Biochemist: The target is a bacterial peptidyl-prolyl cis-trans isomerase: MVVPTTPAPTSMEVADLIKGTGTVLKTGDKFTAQYVLADYASHNDLQSSWSQGGFSATLSTGNLIAGWVKGLPGMKVGGRRELIIPPSLAYGAAGQSGIPGNDTLVFIVDLLKIG

The starting minibinder is: DDYLPLDYQRRRLEEMVYYNANLPYEEIRKSMIKLIEDIADDPKIRKEYYKVMEEVLEKNMPEEYKKAQ

This is the structural model for those sequences.
Amino acid sequence: MVVPTTPAPTSMEVADLIKGTGTVLKTGDKFTAQYVLADYASHNDLQSSWSQGGFSATLSTGNLIAGWVKGLPGMKVGGRRELIIPPSLAYGAAGQSGIPGNDTLVFIVDLLKIG
Amino acid sequence: DDYLPLDYQRRRLEEMVYYNANLPYEEIRKSMIKLIEDIADDPKIRKEYYKVMEEVLEKNMPEEYKKAQ
């Protein structure tokens, strides 16, 4: 995964790399996606769903980090979206297993199914 | 309406081979089957996605595919 070399942004950035078609993802929907996660500062890949046959969840607070809940609505099936998520919308100062505190995260998310 | 067009699905399955190049063929195939089962609940769509999966595996991992037949 390619991570920008510029300084980490202070607010979340969202870019559609591939436009999807069909139904639009909304907050509260169940969905299936693929994702790759990288650390912005180190450029290291941290996690991926691609080896596990995808990732299914409900797009809601409490299930997913705030950056996903705020950044994924509006995607259409078949779309690919890049999210650059500041720590305040991810794992904050505390971090998570394998993710240091105060990390800006880069996700590339492919939406494969809603429902 | 909510299903990936076949061209999009083919690309995504090809990317699964690329991203998982360090995994054995059977693990890649298993991951593809799980994904197809999760996203294609219509039997007609599922049949088409499985056909594309076989084509992708045969093209991109030909020796492993041949041995598994």
């Amino acid at each position: 995964m390619v991570v920008p070399t510029t300084p980490a942004p202070t607010s979340m950035e969202v870019a559609d790399l591939i436009k999807g078609t069909g139904t639009v993802l909304k907050t509260g929907d169940k969905f299936t996606a693929q994702y790759v996660l990288a650390d912005y500062a180190s450029h290291n890949d941290l996690q991926s769903s691609w080896s596990q046959g995808g990732f299914s969840a409900t797009l809601s607070t409490g299930n997913l980090i705030a950056g996903w809940v705020k950044g994924l609505p509006g995607m259409k099936v078949g779309g690919r979206r890049e999210l650059i998520i500041p720590p305040s919308l991810a794992y904050g100062a505390a971090g998570q297993s394998g993710i240091p505190g105060n990390d800006t995260l880069v996700f590339i998310v492919d939406l494969l199914k809603i429902g | 309406d909510d299903y990936l067009p076949l061209d999009y699905q083919r690309r995504r399955l090809e990317e699964m081979v690329y991203y998982n190049a360090n995994l054995p063929y059977e693990e890649i195939r298993k991951s593809m089957i799980k994904l197809i089962e999760d996203i294609a609940d219509d039997p007609k769509i599922r049949k088409e996605y499985y056909k594309v999966m076989e084509e992708v595996l045969e093209k991109n991992m030909p020796e492993e595919y041949k041995k598994a037949q």

Structural biologist: All structures and effects on binding here are computed by a model, not measured.

Biochemist: The binder's Leu4 touches target Val77 and Leu112, Glu15 pairs with target Arg80, Tyr19 rests on target Trp50, and Lys34 meets target Gly53. Would you expect Leu4Phe + Glu15Val + Tyr19Ile + Lys34His to help engagement?

Structural biologist: No, it should hinder it greatly. No reliable pose emerges. Valine cannot keep the salt bridge, but any of the four replacements could be responsible.

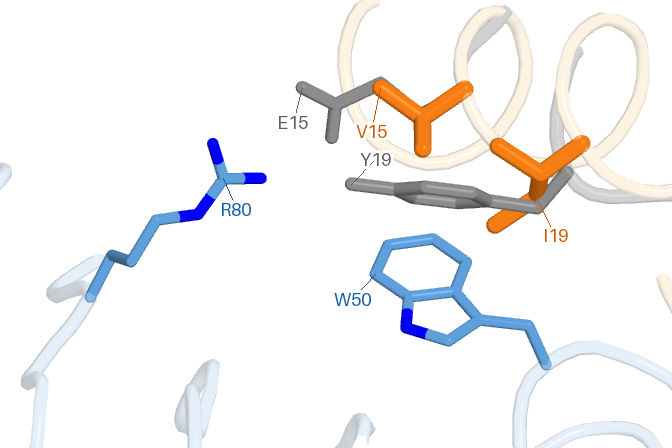
Glu15Val and Tyr19Ile overlaid on the reference pose by target Trp50 and Arg80, with old side chains gray, new ones orange and target residues blue. Here and below, any dashes link polar atoms that lie close in one sampled model; the description keeps to bonds found in a majority of the models.

Biochemist: Binder Tyr8 lies against target Gly78, while Arg11 has no steady partner. Is the interaction likely to be reinforced by Leu4Met + Tyr8His + Arg11Leu + Glu15Arg?

Structural biologist: No, likely badly undermined. The placement is uncertain, though an arginine at 15 might repel target Arg80.

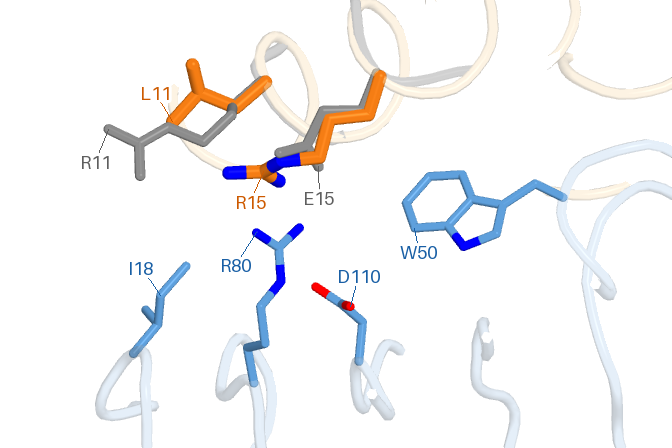
Glu15Arg and Arg11Leu overlaid on the reference pose near target Arg80 and Asp110.

Biochemist: Binder Asp2 hydrogen-bonds to target Thr23, Arg12 pairs with target Asp110, and Asn20 bonds to the backbone of target Trp50. Does Asp2Ala + Tyr8Gln + Arg12Asp + Asn20Val outperform the reference?

Structural biologist: No, it is predicted to underperform, with no dependable pose. Alanine and valine cannot make those side-chain bonds, and Asp12 would face another acid.

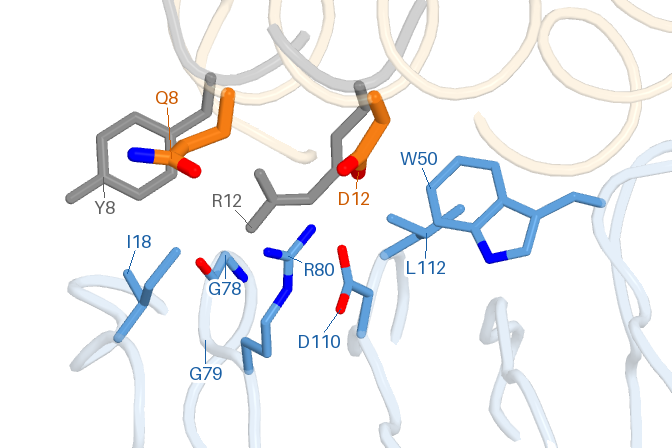
Arg12Asp and Tyr8Gln near target Gly78, Arg80 and Asp110.

Biochemist: Binder Leu35 sits against target Gly53 and Leu112, and Asp41 grazes target Lys113. Does Tyr19Glu + Lys34Met + Leu35Arg + Asp41Asn make a weaker binder?

Structural biologist: Yes, far weaker in the prediction. The model cannot settle on a pose; putting charges at two hydrophobic contacts, 19 and 35, is a plausible cause.

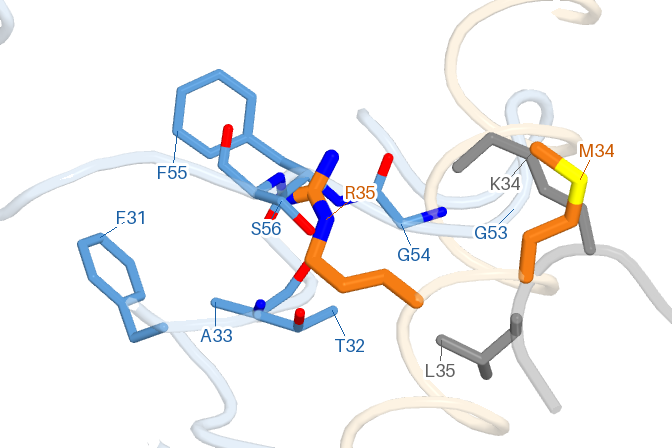
Leu35Arg and Lys34Met overlaid on the reference pose by target Thr32 and Gly53.

Biochemist: Binder Tyr3 leans on target Lys113. Should Tyr3Ala + Asn20Gly + Leu35Met + Asp41Glu help engagement?

Structural biologist: No, it should hinder it severely. Without a trustworthy pose I can only infer that trimming positions 3 and 20 sacrifices contacts, and that glycine may loosen the first helix.

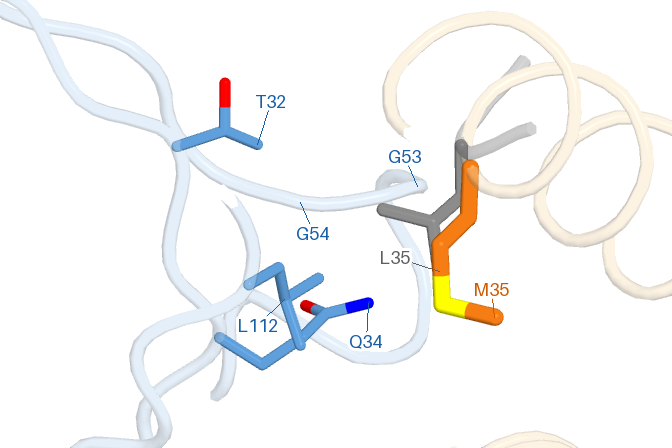
Leu35Met beside target Gly53 and Leu112.

Biochemist: Binder Leu23 touches target Ser51, and Ile39 fits against target Thr32 and Lys113. Might Arg11Ala + Leu23Phe + Ile39Phe + Asp41Ser reinforce the interaction?

Structural biologist: No, it is likely much undermined. The rings may be too bulky for those spots, but the docking is too uncertain to tell.

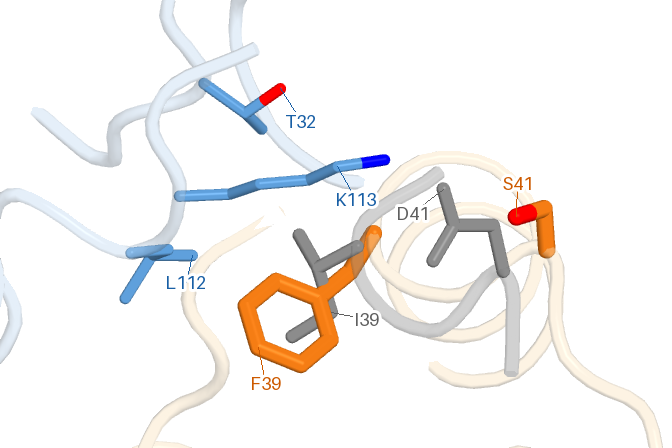
Ile39Phe and Asp41Ser near target Thr32 and Lys113.

Biochemist: Binder Glu15, Tyr19 and Asn20 all contact target Trp50. Does Tyr8Phe + Glu15Asp + Tyr19Glu + Asn20Arg outperform the reference?

Structural biologist: No, it is predicted to fall far short, and no firm pose appears. Disturbing three partners of that tryptophan at once may be too much.

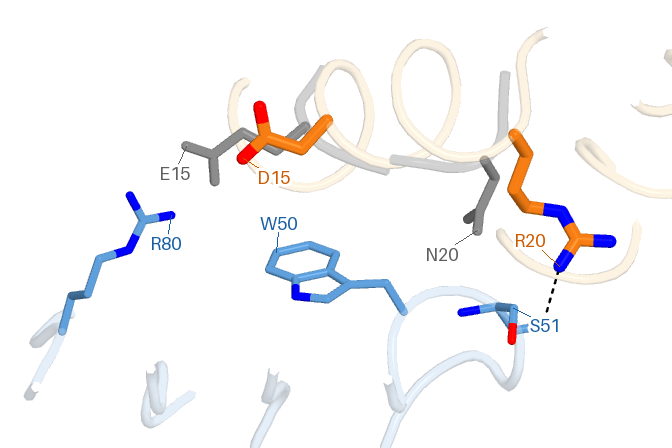
Asn20Arg and Glu15Asp near target Trp50, Ser51 and Arg80.

Biochemist: Binder Leu4 and Leu35 share target Leu112, and Ile39 touches the adjoining Lys113. Does Asp2Tyr + Leu4Ile + Leu35Met + Ile39Val weaken binding?

Structural biologist: Yes, predicted binding is weaker, and the pose is unresolved. Three replacements are conservative, so shape may matter here, or the cost may lie in losing Asp2's bond to target Thr23.

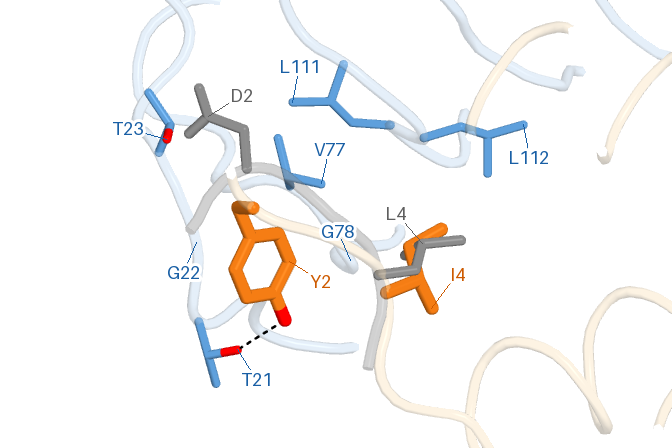
Asp2Tyr and Leu4Ile near target Thr23, Val77 and Leu112.

Biochemist: Binder Ser31 hydrogen-bonds to the backbone of target Ser51. Would you expect Ser31Met alone to help?

Structural biologist: No, it should hinder engagement. Methionine lacks the hydroxyl for that bond, and with no convincing pose there is no sign of compensation in this background.

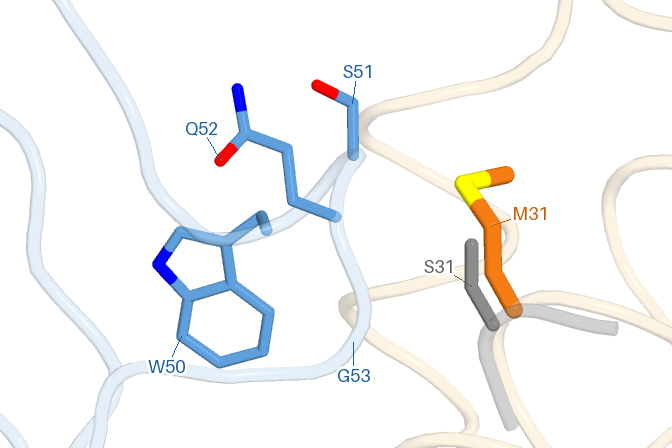
Ser31Met beside target Ser51, Gln52 and Gly53.

Biochemist: Binder Arg12 bonds to target Asp110 and the Gly78 backbone, but also lies near the like-charged target Arg80. Is the interaction reinforced by Tyr8Phe + Arg12Leu + Glu15Gln + Asp41Ile?

Structural biologist: No, likely left as is, so the reference stays. Leu12 contacts target Trp50 and Leu112, Phe8 also reaches Leu112, and Gln15 hydrogen-bonds to Arg80. Hydrophobic packing may offset the two lost salt bridges.

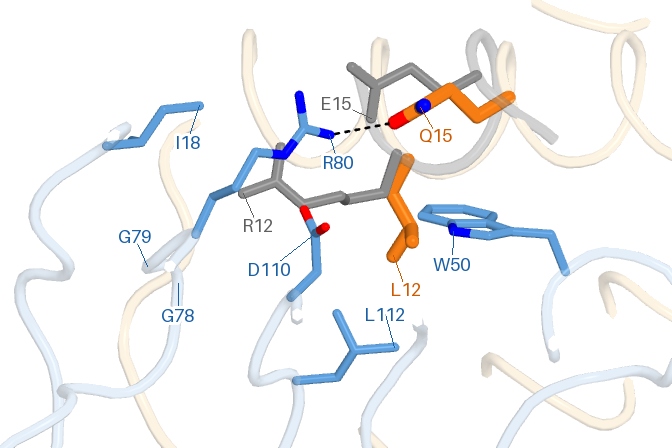
Arg12Leu and Glu15Gln among target Trp50, Arg80, Asp110 and Leu112.

Biochemist: Binder Asp2 and Ile39 meet target Thr23 and Thr32, respectively. Does Asp2Glu + Arg11Met + Ile39Thr + Asp41Ser outperform the reference?

Structural biologist: No, it is computed to underperform heavily, without a credible pose. Threonine offers less nonpolar surface at 39, though nothing isolates that effect.

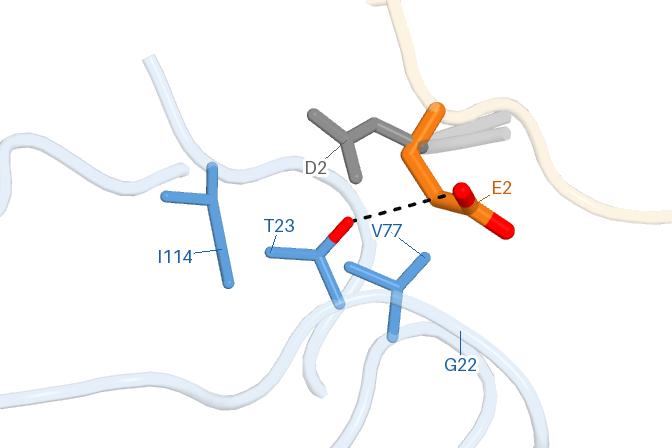
Asp2Glu near target Gly22 and Thr23.

Biochemist: Binder Tyr19 has only target Trp50 as a partner. Does Tyr19Met make a weaker binder?

Structural biologist: Not weaker; predicted to be much stronger, and it becomes the reference. Met19 still rests on Trp50. Binder Lys34 gains a bond to the target Gly53 backbone, while Arg12 loses its bond to Gly78. Perhaps a flexible, unbranched chain fits the indole better than a rigid ring, but the contacts alone do not explain so large a gain.

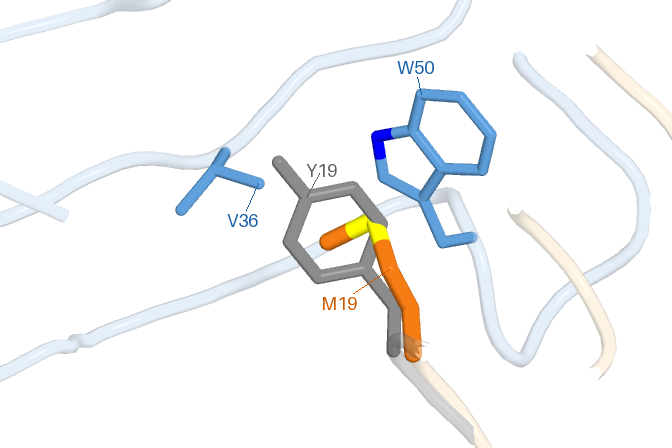
Tyr19Met beside target Trp50 and Val36.

Biochemist: Binder Leu4 now touches target Val77 and Gly78, and Asp38 skims target Thr32, Gly53 and Ser56. Would Leu4Met + Glu15Gln + Asp38Ser + Ile39Lys help?

Structural biologist: No, it should hinder engagement greatly, and the pose becomes unreliable. Gln15 appears in an earlier neutral variant, so I suspect the others more, especially Lys39 beside target Lys113.

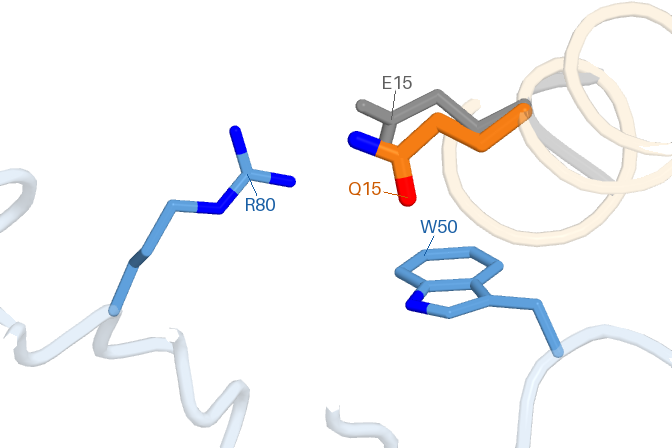
Glu15Gln overlaid on the reference pose by target Trp50 and Arg80.

Biochemist: With binder Met19 on target Trp50 and Lys34 bonded to target Gly53, is the interaction reinforced by Met19Ile + Lys34Ile + Asp38Tyr + Asp41Asn?

Structural biologist: No, likely seriously undermined, with no clear placement. Branched isoleucine may not reproduce methionine's fit, but both Ile19 variants carry other replacements.

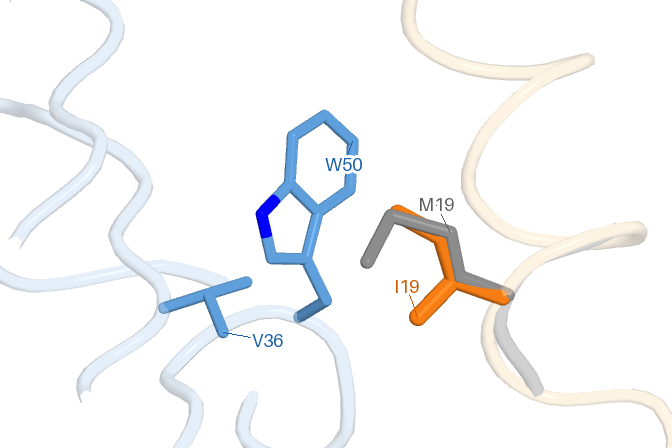
Met19Ile overlaid on the reference pose by target Trp50 and Val36.

Biochemist: Binder Arg12 now touches target Leu112 and remains near Arg80, Ser31 bonds to target Ser51, and Tyr18 and Glu26 have no steady partners. Does Arg12Ile + Tyr18Lys + Glu26Lys + Ser31Met outperform the reference?

Structural biologist: Yes, it is predicted to, and all four carry forward. Ile12 packs against target Trp50, Asp110 and Leu112, while binder Arg11 pairs with Asp110. Met31 lies along target Ser51, Gln52 and Gly53, and neither new lysine makes steady contact. Nonpolar packing at 12 may help. Since Ser31Met alone is unfavorable in the starting design, it either depends on context or is carried by the others.

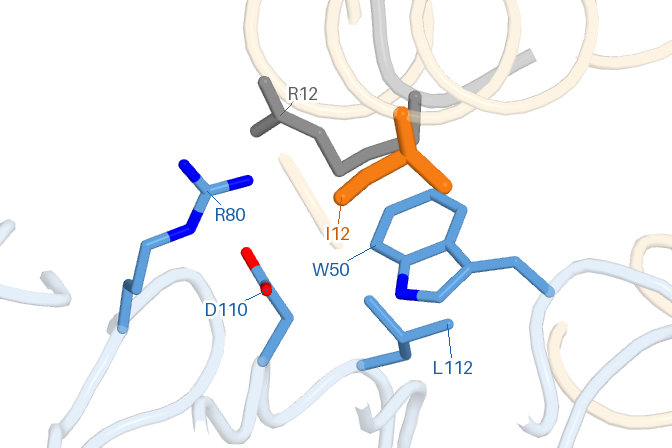
Arg12Ile among target Trp50, Arg80, Asp110 and Leu112.

Biochemist: Binder Ile12, Glu15 and Asn20 all meet target Trp50, and Tyr8 meets Gly78. Does Tyr8Phe + Ile12Leu + Glu15Asp + Asn20Glu weaken binding?

Structural biologist: Yes, it is modelled as far weaker, even though Asp15 pairs with target Arg80. Leu12 loses touch with Asp110, binder Met31 slips off Gln52 and Gly53, and Glu20 only brushes the target. Glutamate has no amide to donate Asn20's backbone bond, which may be the main loss.

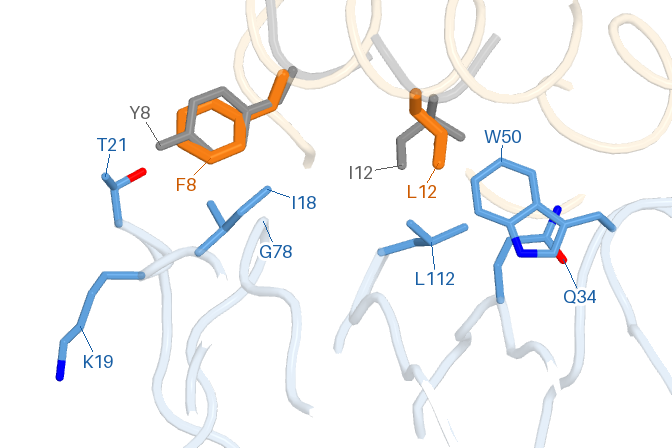
Ile12Leu and Tyr8Phe near target Trp50, Gly78 and Leu112.

Biochemist: Binder Asp1 and Val17 lack steady contacts, Tyr8 rests on target Gly78, and Asp38 hardly reaches target Thr32 and Gly53. Would you expect Asp1Gln + Tyr8Thr + Val17Ile + Asp38Glu to help?

Structural biologist: Yes, it should help, and this becomes the reference. Gln1 bonds to the backbone of target Ile114. Glu38 packs against Thr32 and bonds to Ser56, while its backbone bonds to Lys113, which binder Asp41 now pairs with too. Thr8 only grazes Gly78, and Ile17 has no steady partner. Glutamate's extra reach plausibly contributes, though the credit cannot be divided.

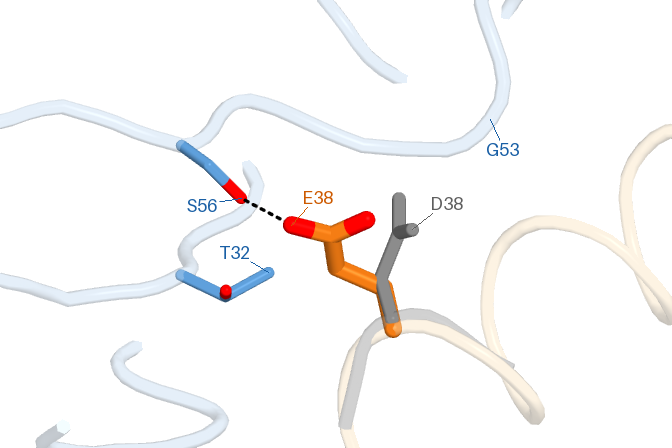
Asp38Glu near target Thr32, Gly53 and Ser56.

Biochemist: Binder Arg11 now brushes target Ile18, Met19 rests on Trp50, Leu35 meets Gly53 and Leu112, and Asp41 pairs with Lys113. Is the interaction reinforced by Arg11Glu + Met19Tyr + Leu35Tyr + Asp41Glu?

Structural biologist: No, likely deeply undermined, with no reliable pose. It reverses the favorable Tyr19Met, and a ring at 35 may crowd the target.

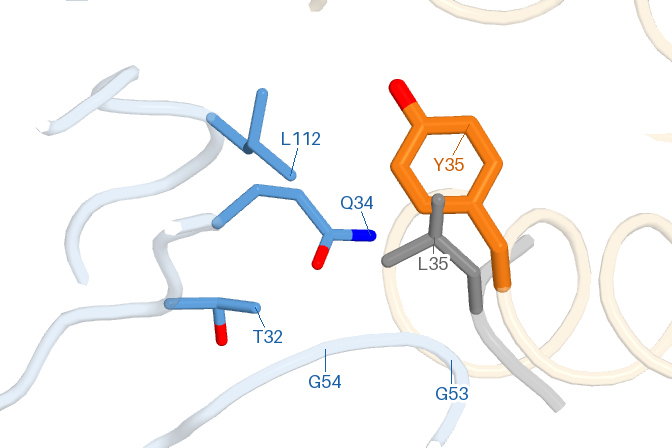
Leu35Tyr near target Gly53 and Leu112.

Biochemist: Which design is best overall?

Structural biologist: The one combining Tyr19Met with the sets containing Arg12Ile and Asp38Glu. It is predicted to bind far better than the start, with a confidently modelled interface: QDYLPLDTQRRILEEMIKMNANLPYKEIRKMMIKLIEEIADDPKIRKEYYKVMEEVLEKNMPEEYKKAQ

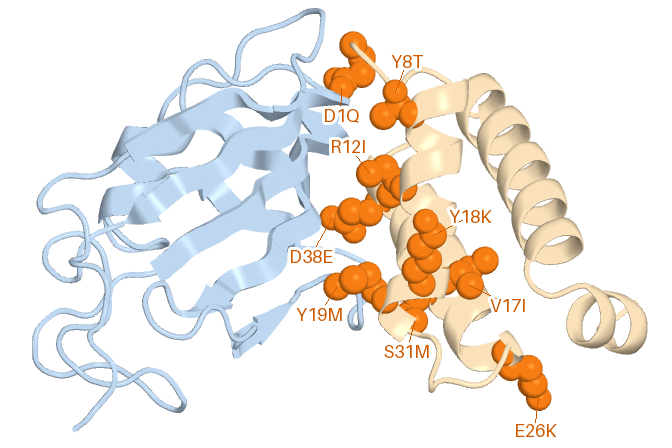
The final complex, with the target pale blue, the binder pale orange and side chains that differ from the start as orange spheres.

Biochemist: What does this target want from a binder?

Structural biologist: The predictions favor a largely nonpolar surface around target Trp50 and Leu112. Binder Ile12 spans both, Glu15, Met16 and Met19 surround the tryptophan, and Leu4 and Leu35 cover the leucine. Met31 follows the target's Ser51 to Gly53 loop, and Ile39 meets Thr32 and Lys113. Methionine at 19 has the clearest support, as the only gain from a single replacement.

Around that core, they favor polar side chains of the right reach: Asn20 for the target's Trp50 backbone, Gln1 for Ile114, Asp2 for Thr23, Glu38 for Ser56 and Asp41 for Lys113. They argue against charges at 19, 35 or 39, rings at those positions, and replacing Leu4 or Asn20, although most of those warnings come from variants with several replacements.